# Fitting a minibinder to a greasy patch on a Ferrimonas dehydrogenase

A hydrophobic patch bordered by charges poses two problems at once. A binder has to cover the greasy side chains closely enough to exclude water, while leaving the charged groups either solvated or paired. This site, on an FAD/FMN-containing dehydrogenase from Ferrimonas, set isoleucine, methionine, proline and phenylalanine beside several lysines.

The target sequence: MKKYLVAAALSAATVFPAAALEMGQPLPYLTLEDQHGGAHSLTGNVHTLLFTRDKGGSDVASAALDGVEQAQLEAKQVVYVADISIMPSIITSMFALPKMRKQPWLTLMDDKGDATANFPHQTNEVTMVRFENGNVADIQYFSDGAELKTALAL

The starting minibinder, 86 residues long: DDFDYDLSEDELEELGTIFYDALRDSYREDEDYDEDDDDDEEEMEAQIETFASLLKSYKEAKENGDEEGMAEFLSQIVWALSFAQN

Predicted complex (target, then binder):
Amino acid sequence: MKKYLVAAALSAATVFPAAALEMGQPLPYLTLEDQHGGAHSLTGNVHTLLFTRDKGGSDVASAALDGVEQAQLEAKQVVYVADISIMPSIITSMFALPKMRKQPWLTLMDDKGDATANFPHQTNEVTMVRFENGNVADIQYFSDGAELKTALAL
Amino acid sequence: DDFDYDLSEDELEELGTIFYDALRDSYREDEDYDEDDDDDEEEMEAQIETFASLLKSYKEAKENGDEEGMAEFLSQIVWALSFAQN
């Protein structure tokens, strides 16, 4: 004889506001995959976060990082995150990923756009966030790769 | 170019030529196209075949009066072109 108990779970679902990346806030905890499938958890060792949400922004970032290797980014504690959710999946798999896998730096990808939904951004630009003592200290936007490369001291 | 959702057969053929030329130029920049690296040629051929499939899918959507499909495949065609040209 089977007995079924219907338990109404009344624990309030704690709805955390999506983490905001704004002046004075700490880097939110995120785990993202790079273009090679490696998982990365963003922790307190990030000095500079680069963020893009569109093709124009990613082109600026690629121009800034031309000739740069991942070890150089790591030495300066630079992390690059891209929201790629606007791309159709066939475009991501057939065009974007093959190109990114040939780059000597890592791109951490938000493939659904949920993890970075509240990141500051501007169309066709790279968002550069600087951290001091683990908190956001500066937010800048770049539309030119050479200016961004200079700002990164690369 | 003023794209709309109603591309002719001649325009589709022209897009195929534009894509192919841009893609080959991208692979040949600064001798990144290494004849000793067969993987680059296979990758480029797969990308060419994928683009041809997008053009075919657009044409089929047009023949079926599928306006949503036409818009979707045109968007993917434009995306693919942006990667080949950059």

All structures and binding outcomes here were predicted by computer, not measured.

In the starting model, the binder's Phe19 on helix 1, Gln47 and Thr50 on helix 2, and Ala80 and Phe83 on helix 3 gathered around target Phe95. Binder Trp79 lay against target Lys55, Ile86, Met87, Pro88 and Ile91, while binder Asp40 and Glu43 formed salt bridges with target Lys102. Each candidate added mutations to the working design, meaning the best binder so far, and was compared with it.

## Y27F and L74K

Y27F and L74K, applied to the starting design, yielded a far looser predicted binder. Binder Tyr27 had only grazed target Lys102, and binder Leu74 had no steady target contact, so the contacts did not explain the loss. A lysine replacing leucine may have disturbed the binder's own fold.

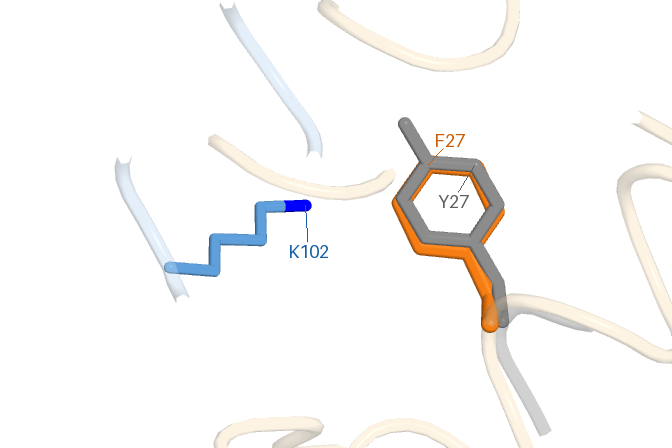
Y27F overlaid on the earlier pose near target Lys102, with the old side chain gray, the new one orange and target residues blue. These views use one predicted model apiece and draw its polar contacts as dashes; some don't hold up in repeat predictions, and the text doesn't count them.

## Y27Q and F83D

The Y27Q and F83D candidate was classed as strongly affinity-reducing in the prediction. Binder Phe83 had nestled against target Lys55, Met87, Ile91, Phe95 and Ala96. Burying aspartate's charge there would probably be costly, although the mutation at binder position 27 may have contributed.

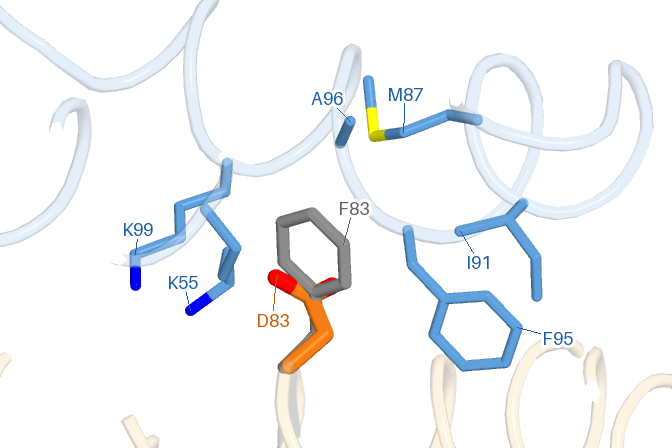
F83D overlaid on the earlier pose, with target Met87, Ile91 and Phe95.

## F83L

The way I see it, F83L was a large loss for predicted binding. The model could no longer place the binder reliably. Leucine kept the position greasy, which suggests that the ring's shape and reach toward target Met87, Ile91 and Phe95 mattered too.

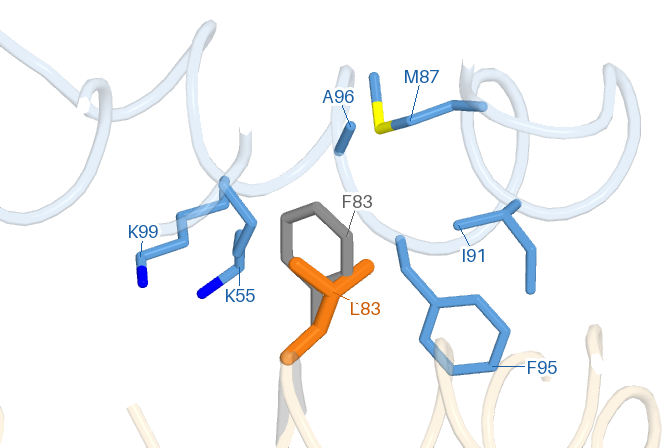
F83L overlaid on the earlier pose, with target Met87, Ile91 and Phe95.

## A80V

A80V gave a binder expected to hold the target far more loosely. Binder Ala80 had sat directly against target Phe95. Valine adds two methyl groups close to the backbone, and there may have been no room for them.

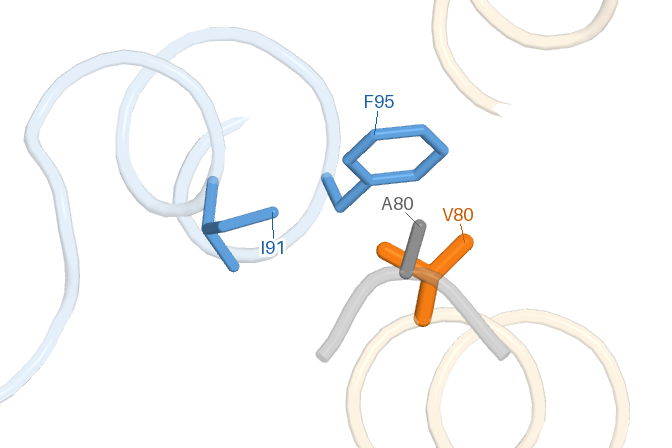
A80V beside target Ile91 and Phe95.

## T50E

T50E was computed to be sharply affinity-reducing. Binder Thr50 had rested against target Ile90, Met94 and Phe95. None of those side chains can pair with a carboxylate, so glutamate would probably have shed water without compensation.

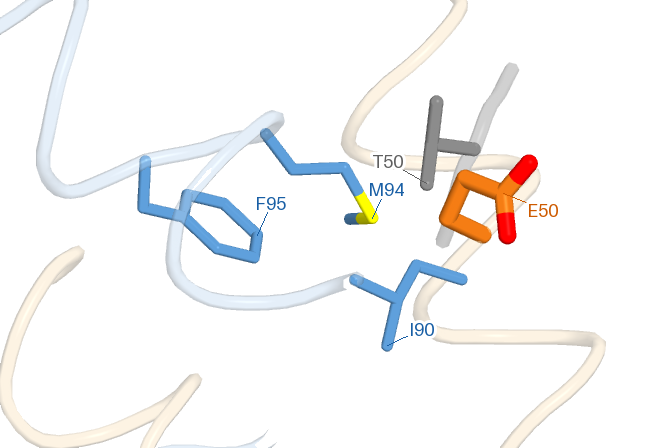
T50E beside target Ile90, Met94 and Phe95.

## D1S, D32A and F83I

I read D1S, D32A and F83I as a heavy loss for modelled binding. Both aspartates lay in binder loops without lasting target contacts. Removing the ring that met target Phe95 was the likeliest cause, though it was not isolated here.

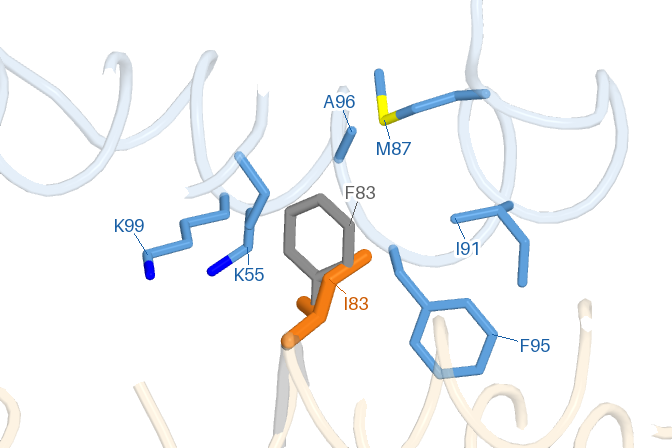
F83I overlaid on the earlier pose, with target Ile91, Phe95 and Ala96.

## F19Y, A46I and A80W

Together, F19Y, A46I and A80W produced a much weaker predicted binder. Binder Phe19 and Ala80 had both touched target Phe95, while binder Ala46 had skimmed target Met94. Every mutation added bulk, so crowding was plausible, particularly from tryptophan.

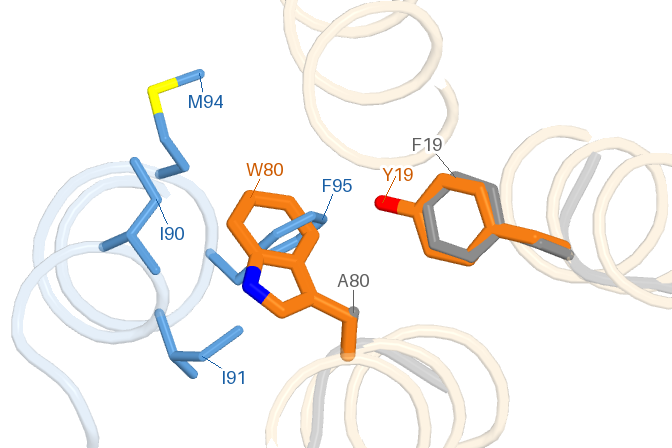
A80W and F19Y overlaid on the earlier pose, with target Met94 and Phe95.

## T50Y, F83I and N86R

The prediction put T50Y, F83I and N86R firmly in the affinity-reducing class, with a large drop. The first two reshaped the binder's packing around target Phe95. The third replaced the binder's terminal Asn86, which had a backbone hydrogen bond to target Lys99, and may have brought like charges together.

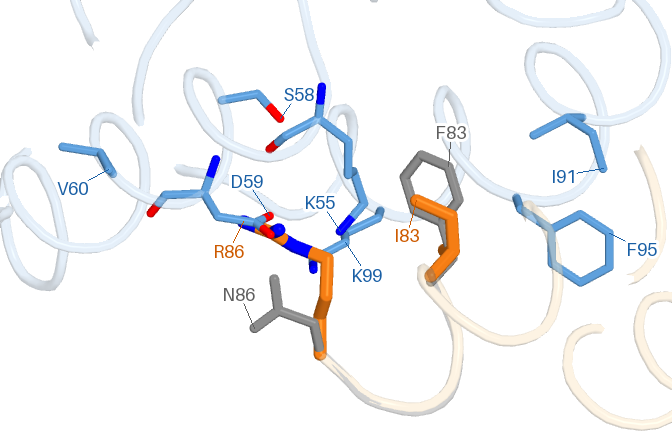
F83I and N86R overlaid on the earlier pose, with target Asp59, Phe95 and Lys99.

## T50V, A80D and S82G

To my eye, T50V, A80D and S82G were a major setback for predicted binding. Aspartate introduced a charge where alanine had met target Phe95. Glycine, replacing a serine that brushed target Lys55, may have loosened helix 3. The effect of valine at binder position 50 could not be separated out.

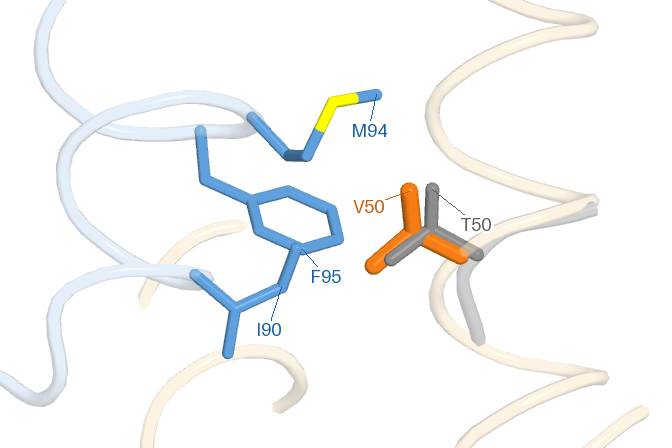
T50V overlaid on the earlier pose, with target Ile90, Met94 and Phe95.

## E43D, A80G and N86S

With E43D, A80G and N86S, the binder was modelled as far looser. Each side chain became shorter, where the originals had reached target Pro98 and Lys102 from binder position 43, and target Phe95 from position 80. Lost reach was a reasonable explanation, though less so at binder position 86, whose bond to target Lys99 involved backbone.

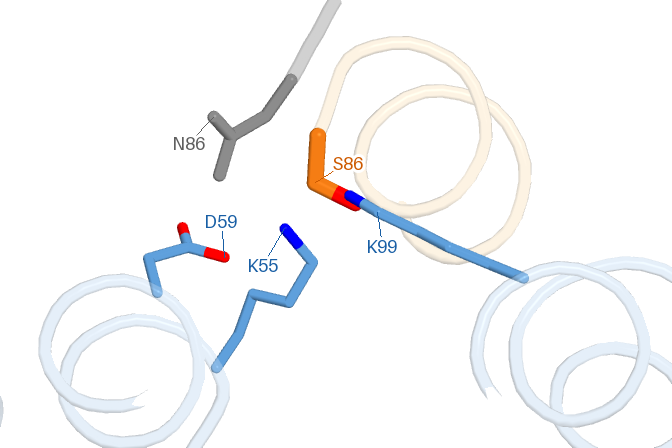
N86S overlaid on the earlier pose, with target Lys55, Asp59 and Lys99.

## Q47I and F83M

Q47I with F83M registered as severely affinity-reducing in the model. Binder Gln47 had hydrogen-bonded to the backbone of target Met94, which isoleucine's side chain cannot do. Methionine also replaced a flat ring with a flexible chain, and either change could have hurt.

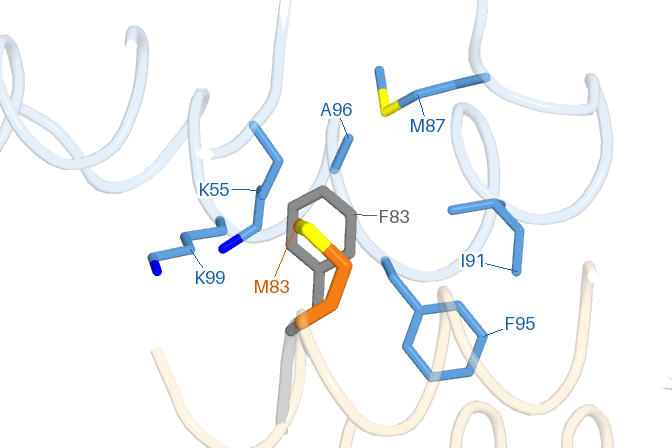
F83M overlaid on the earlier pose, with target Met87, Ile91 and Phe95.

## Q76V and F83I

As I see it, Q76V with F83I was a non-event for predicted binding. On helix 3, binder Val76 touched target Ile91, where glutamine had touched Pro88. Binder Ile83 kept target Phe95 and Ala96, lost Lys55, Met87 and Ile91, and gained packing and a backbone hydrogen bond with Lys99. Gains and losses may have cancelled. The starting sequence remained the working design.

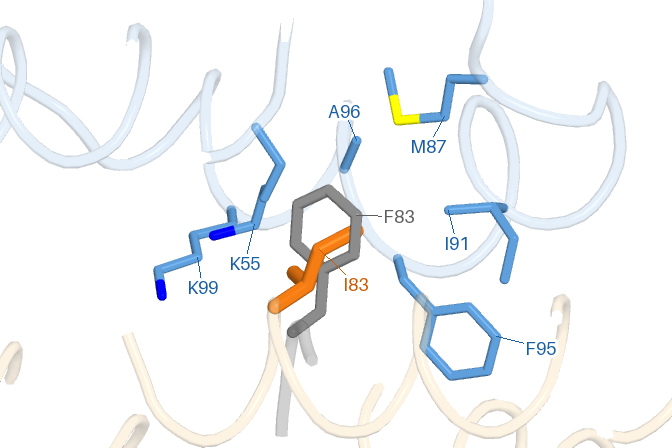
F83I beside target Phe95, Ala96 and Lys99.

## E43M and Q76R

Introducing E43M and Q76R left a far looser computed binder. Methionine could not keep the salt bridge from binder Glu43 to target Lys102, and arginine brought a charge to the position facing target Pro88. Both were plausible liabilities.

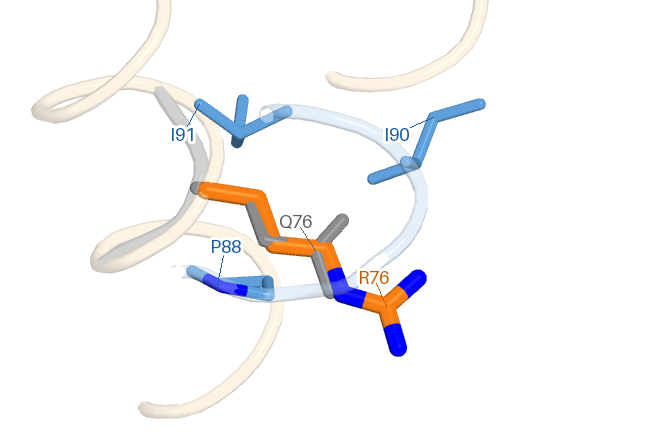
Q76R overlaid on the earlier pose, with target Pro88, Ile90 and Ile91.

## Q76V

Q76V alone was classed as affinity-enhancing in the prediction. Glutamine had contacted target Pro88, whereas valine met both Pro88 and Ile91, apparently a better match for that nonpolar surface. This also suggested that F83I had offset valine's benefit when they were paired. Q76V entered the working design.

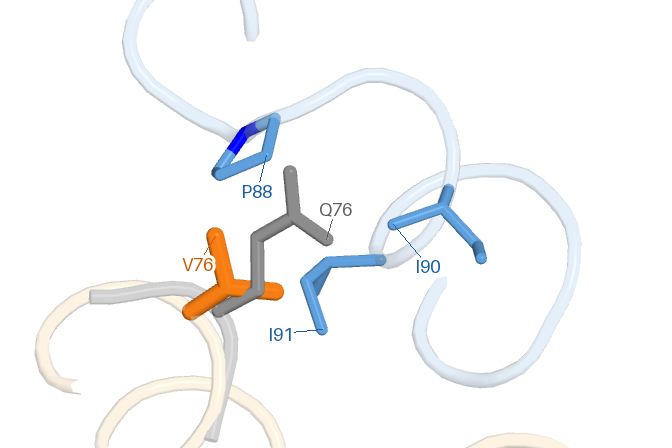
Q76V beside target Pro88, Ile90 and Ile91.

## F83Q and N86K

I count F83Q with N86K as a large loss for expected binding. Glutamine put a polar amide where the ring had covered hydrophobic target residues. In the working design, binder Asn86 bonded to target Asp59 as well as Lys99, an arrangement that lysine may have upset.

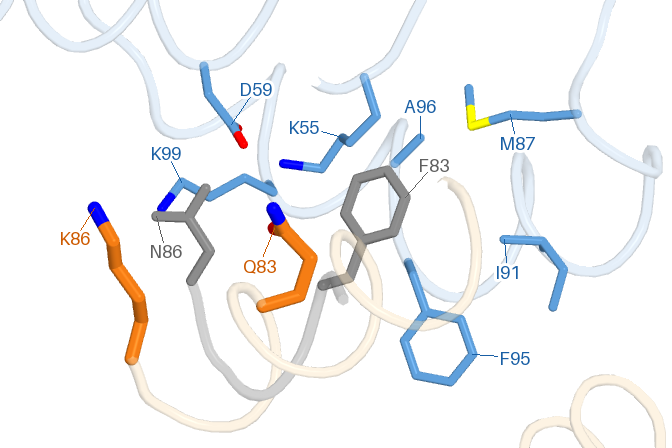
F83Q and N86K beside target Asp59, Phe95 and Lys99.

## V76K

V76K made the working design a much looser binder in the model, with no dependable bound arrangement. Valine had covered target Pro88 and Ile91. A long, charged lysine presumably suited them poorly, consistent with the earlier arginine candidate.

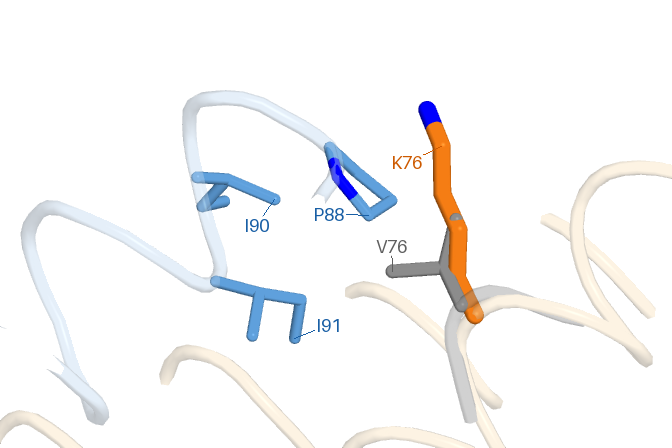
V76K overlaid on the earlier pose, with target Pro88, Ile90 and Ile91.

## F3L, D39E and L54F

The combination of F3L, D39E and L54F was predicted to be affinity-enhancing. On helix 2, binder Leu54 had made no steady target contact, but phenylalanine reached target Ile90, Ile91 and Phe95, while binder Thr50 lost touch with Ile90. Binder positions 3 and 39 had no lasting target contacts before or after, so the new ring was the likely, though unisolated, contributor. All three mutations were carried forward.

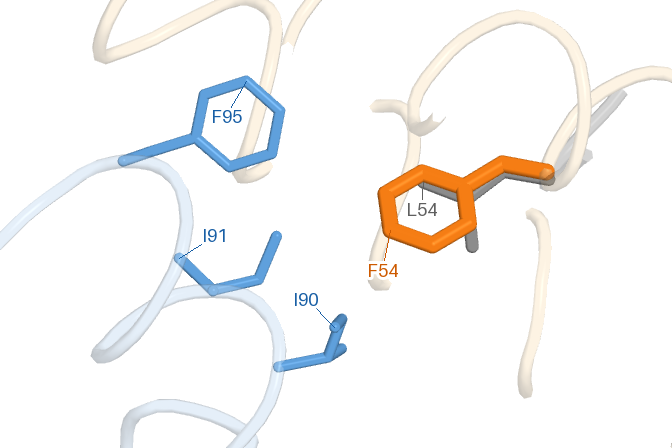
L54F beside target Ile90, Ile91 and Phe95.

## D1S, Y27F and F83I

In my reading, D1S, Y27F and F83I were a steep loss for computed binding. Binder Asp1 had no stable target contact and Tyr27 only brushed target Lys102, so suspicion fell on losing binder Phe83's broad packing. Yet isoleucine had been tolerated alongside binder Val76 before, so the accompanying mutations or the changed background probably mattered too.

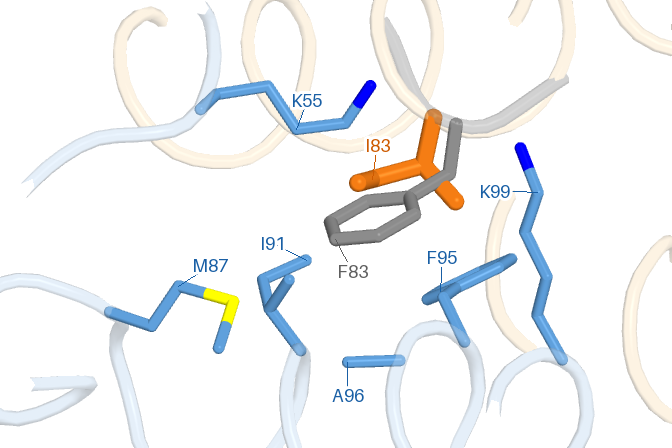
F83I overlaid on the earlier pose, with target Met87, Ile91 and Phe95.

## D37N and V76L

D37N and V76L yielded a tighter predicted binder, and both were kept. Binder Leu76 met target Pro88 and Ile91 just as valine had, and binder Gln47 gained packing against target Met94. Binder loop position 37 stayed without a steady contact. Leucine may have fitted more snugly, but the contacts did not settle which mutation helped.

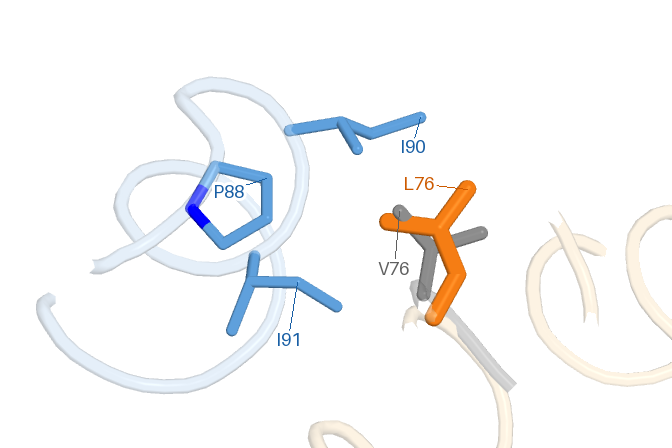
V76L beside target Pro88, Ile90 and Ile91.

## The final design

The best design carried F3L, D37N, D39E, L54F and Q76L relative to the start. Its predicted binding was far better, and its interface was modelled with confidence.

The final sequence: DDLDYDLSEDELEELGTIFYDALRDSYREDEDYDEDNDEDEEEMEAQIETFASFLKSYKEAKENGDEEGMAEFLSLIVWALSFAQN

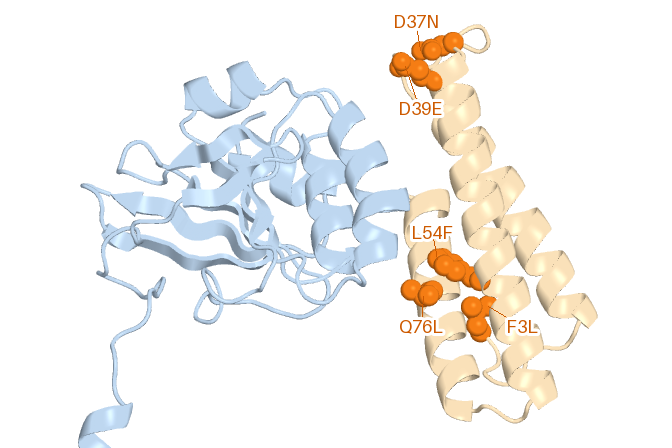
The final complex, with the target pale blue, the binder pale orange and side chains that differ from the start as orange spheres.

## What this target wants from a binder

The predictions favored close hydrophobic coverage of target Pro88, Ile90, Ile91 and Phe95. On the binder, that meant phenylalanine at 83, an aliphatic residue at 76 (valine helped, and the best design had leucine) and probably phenylalanine at 54. They also favored little alanine at 80 and compact threonine at 50. Binder Phe19 and Trp79 completed the packing, though Phe19 was never changed alone and Trp79 was never changed at all.

Polar partners surrounded this core in the final model. Binder Asp30, Asp40 and Glu43 paired with target Lys102, and binder Gln47 bonded to the backbone of target Met94. Binder Ser82 bonded to target Lys55, and binder Asn86 to target Asp59 and Lys99. Their individual worth was not isolated.

The predictions argued against charge at binder positions 50 and 76, extra bulk at 80, and treating other greasy side chains as equivalent to the ring at 83.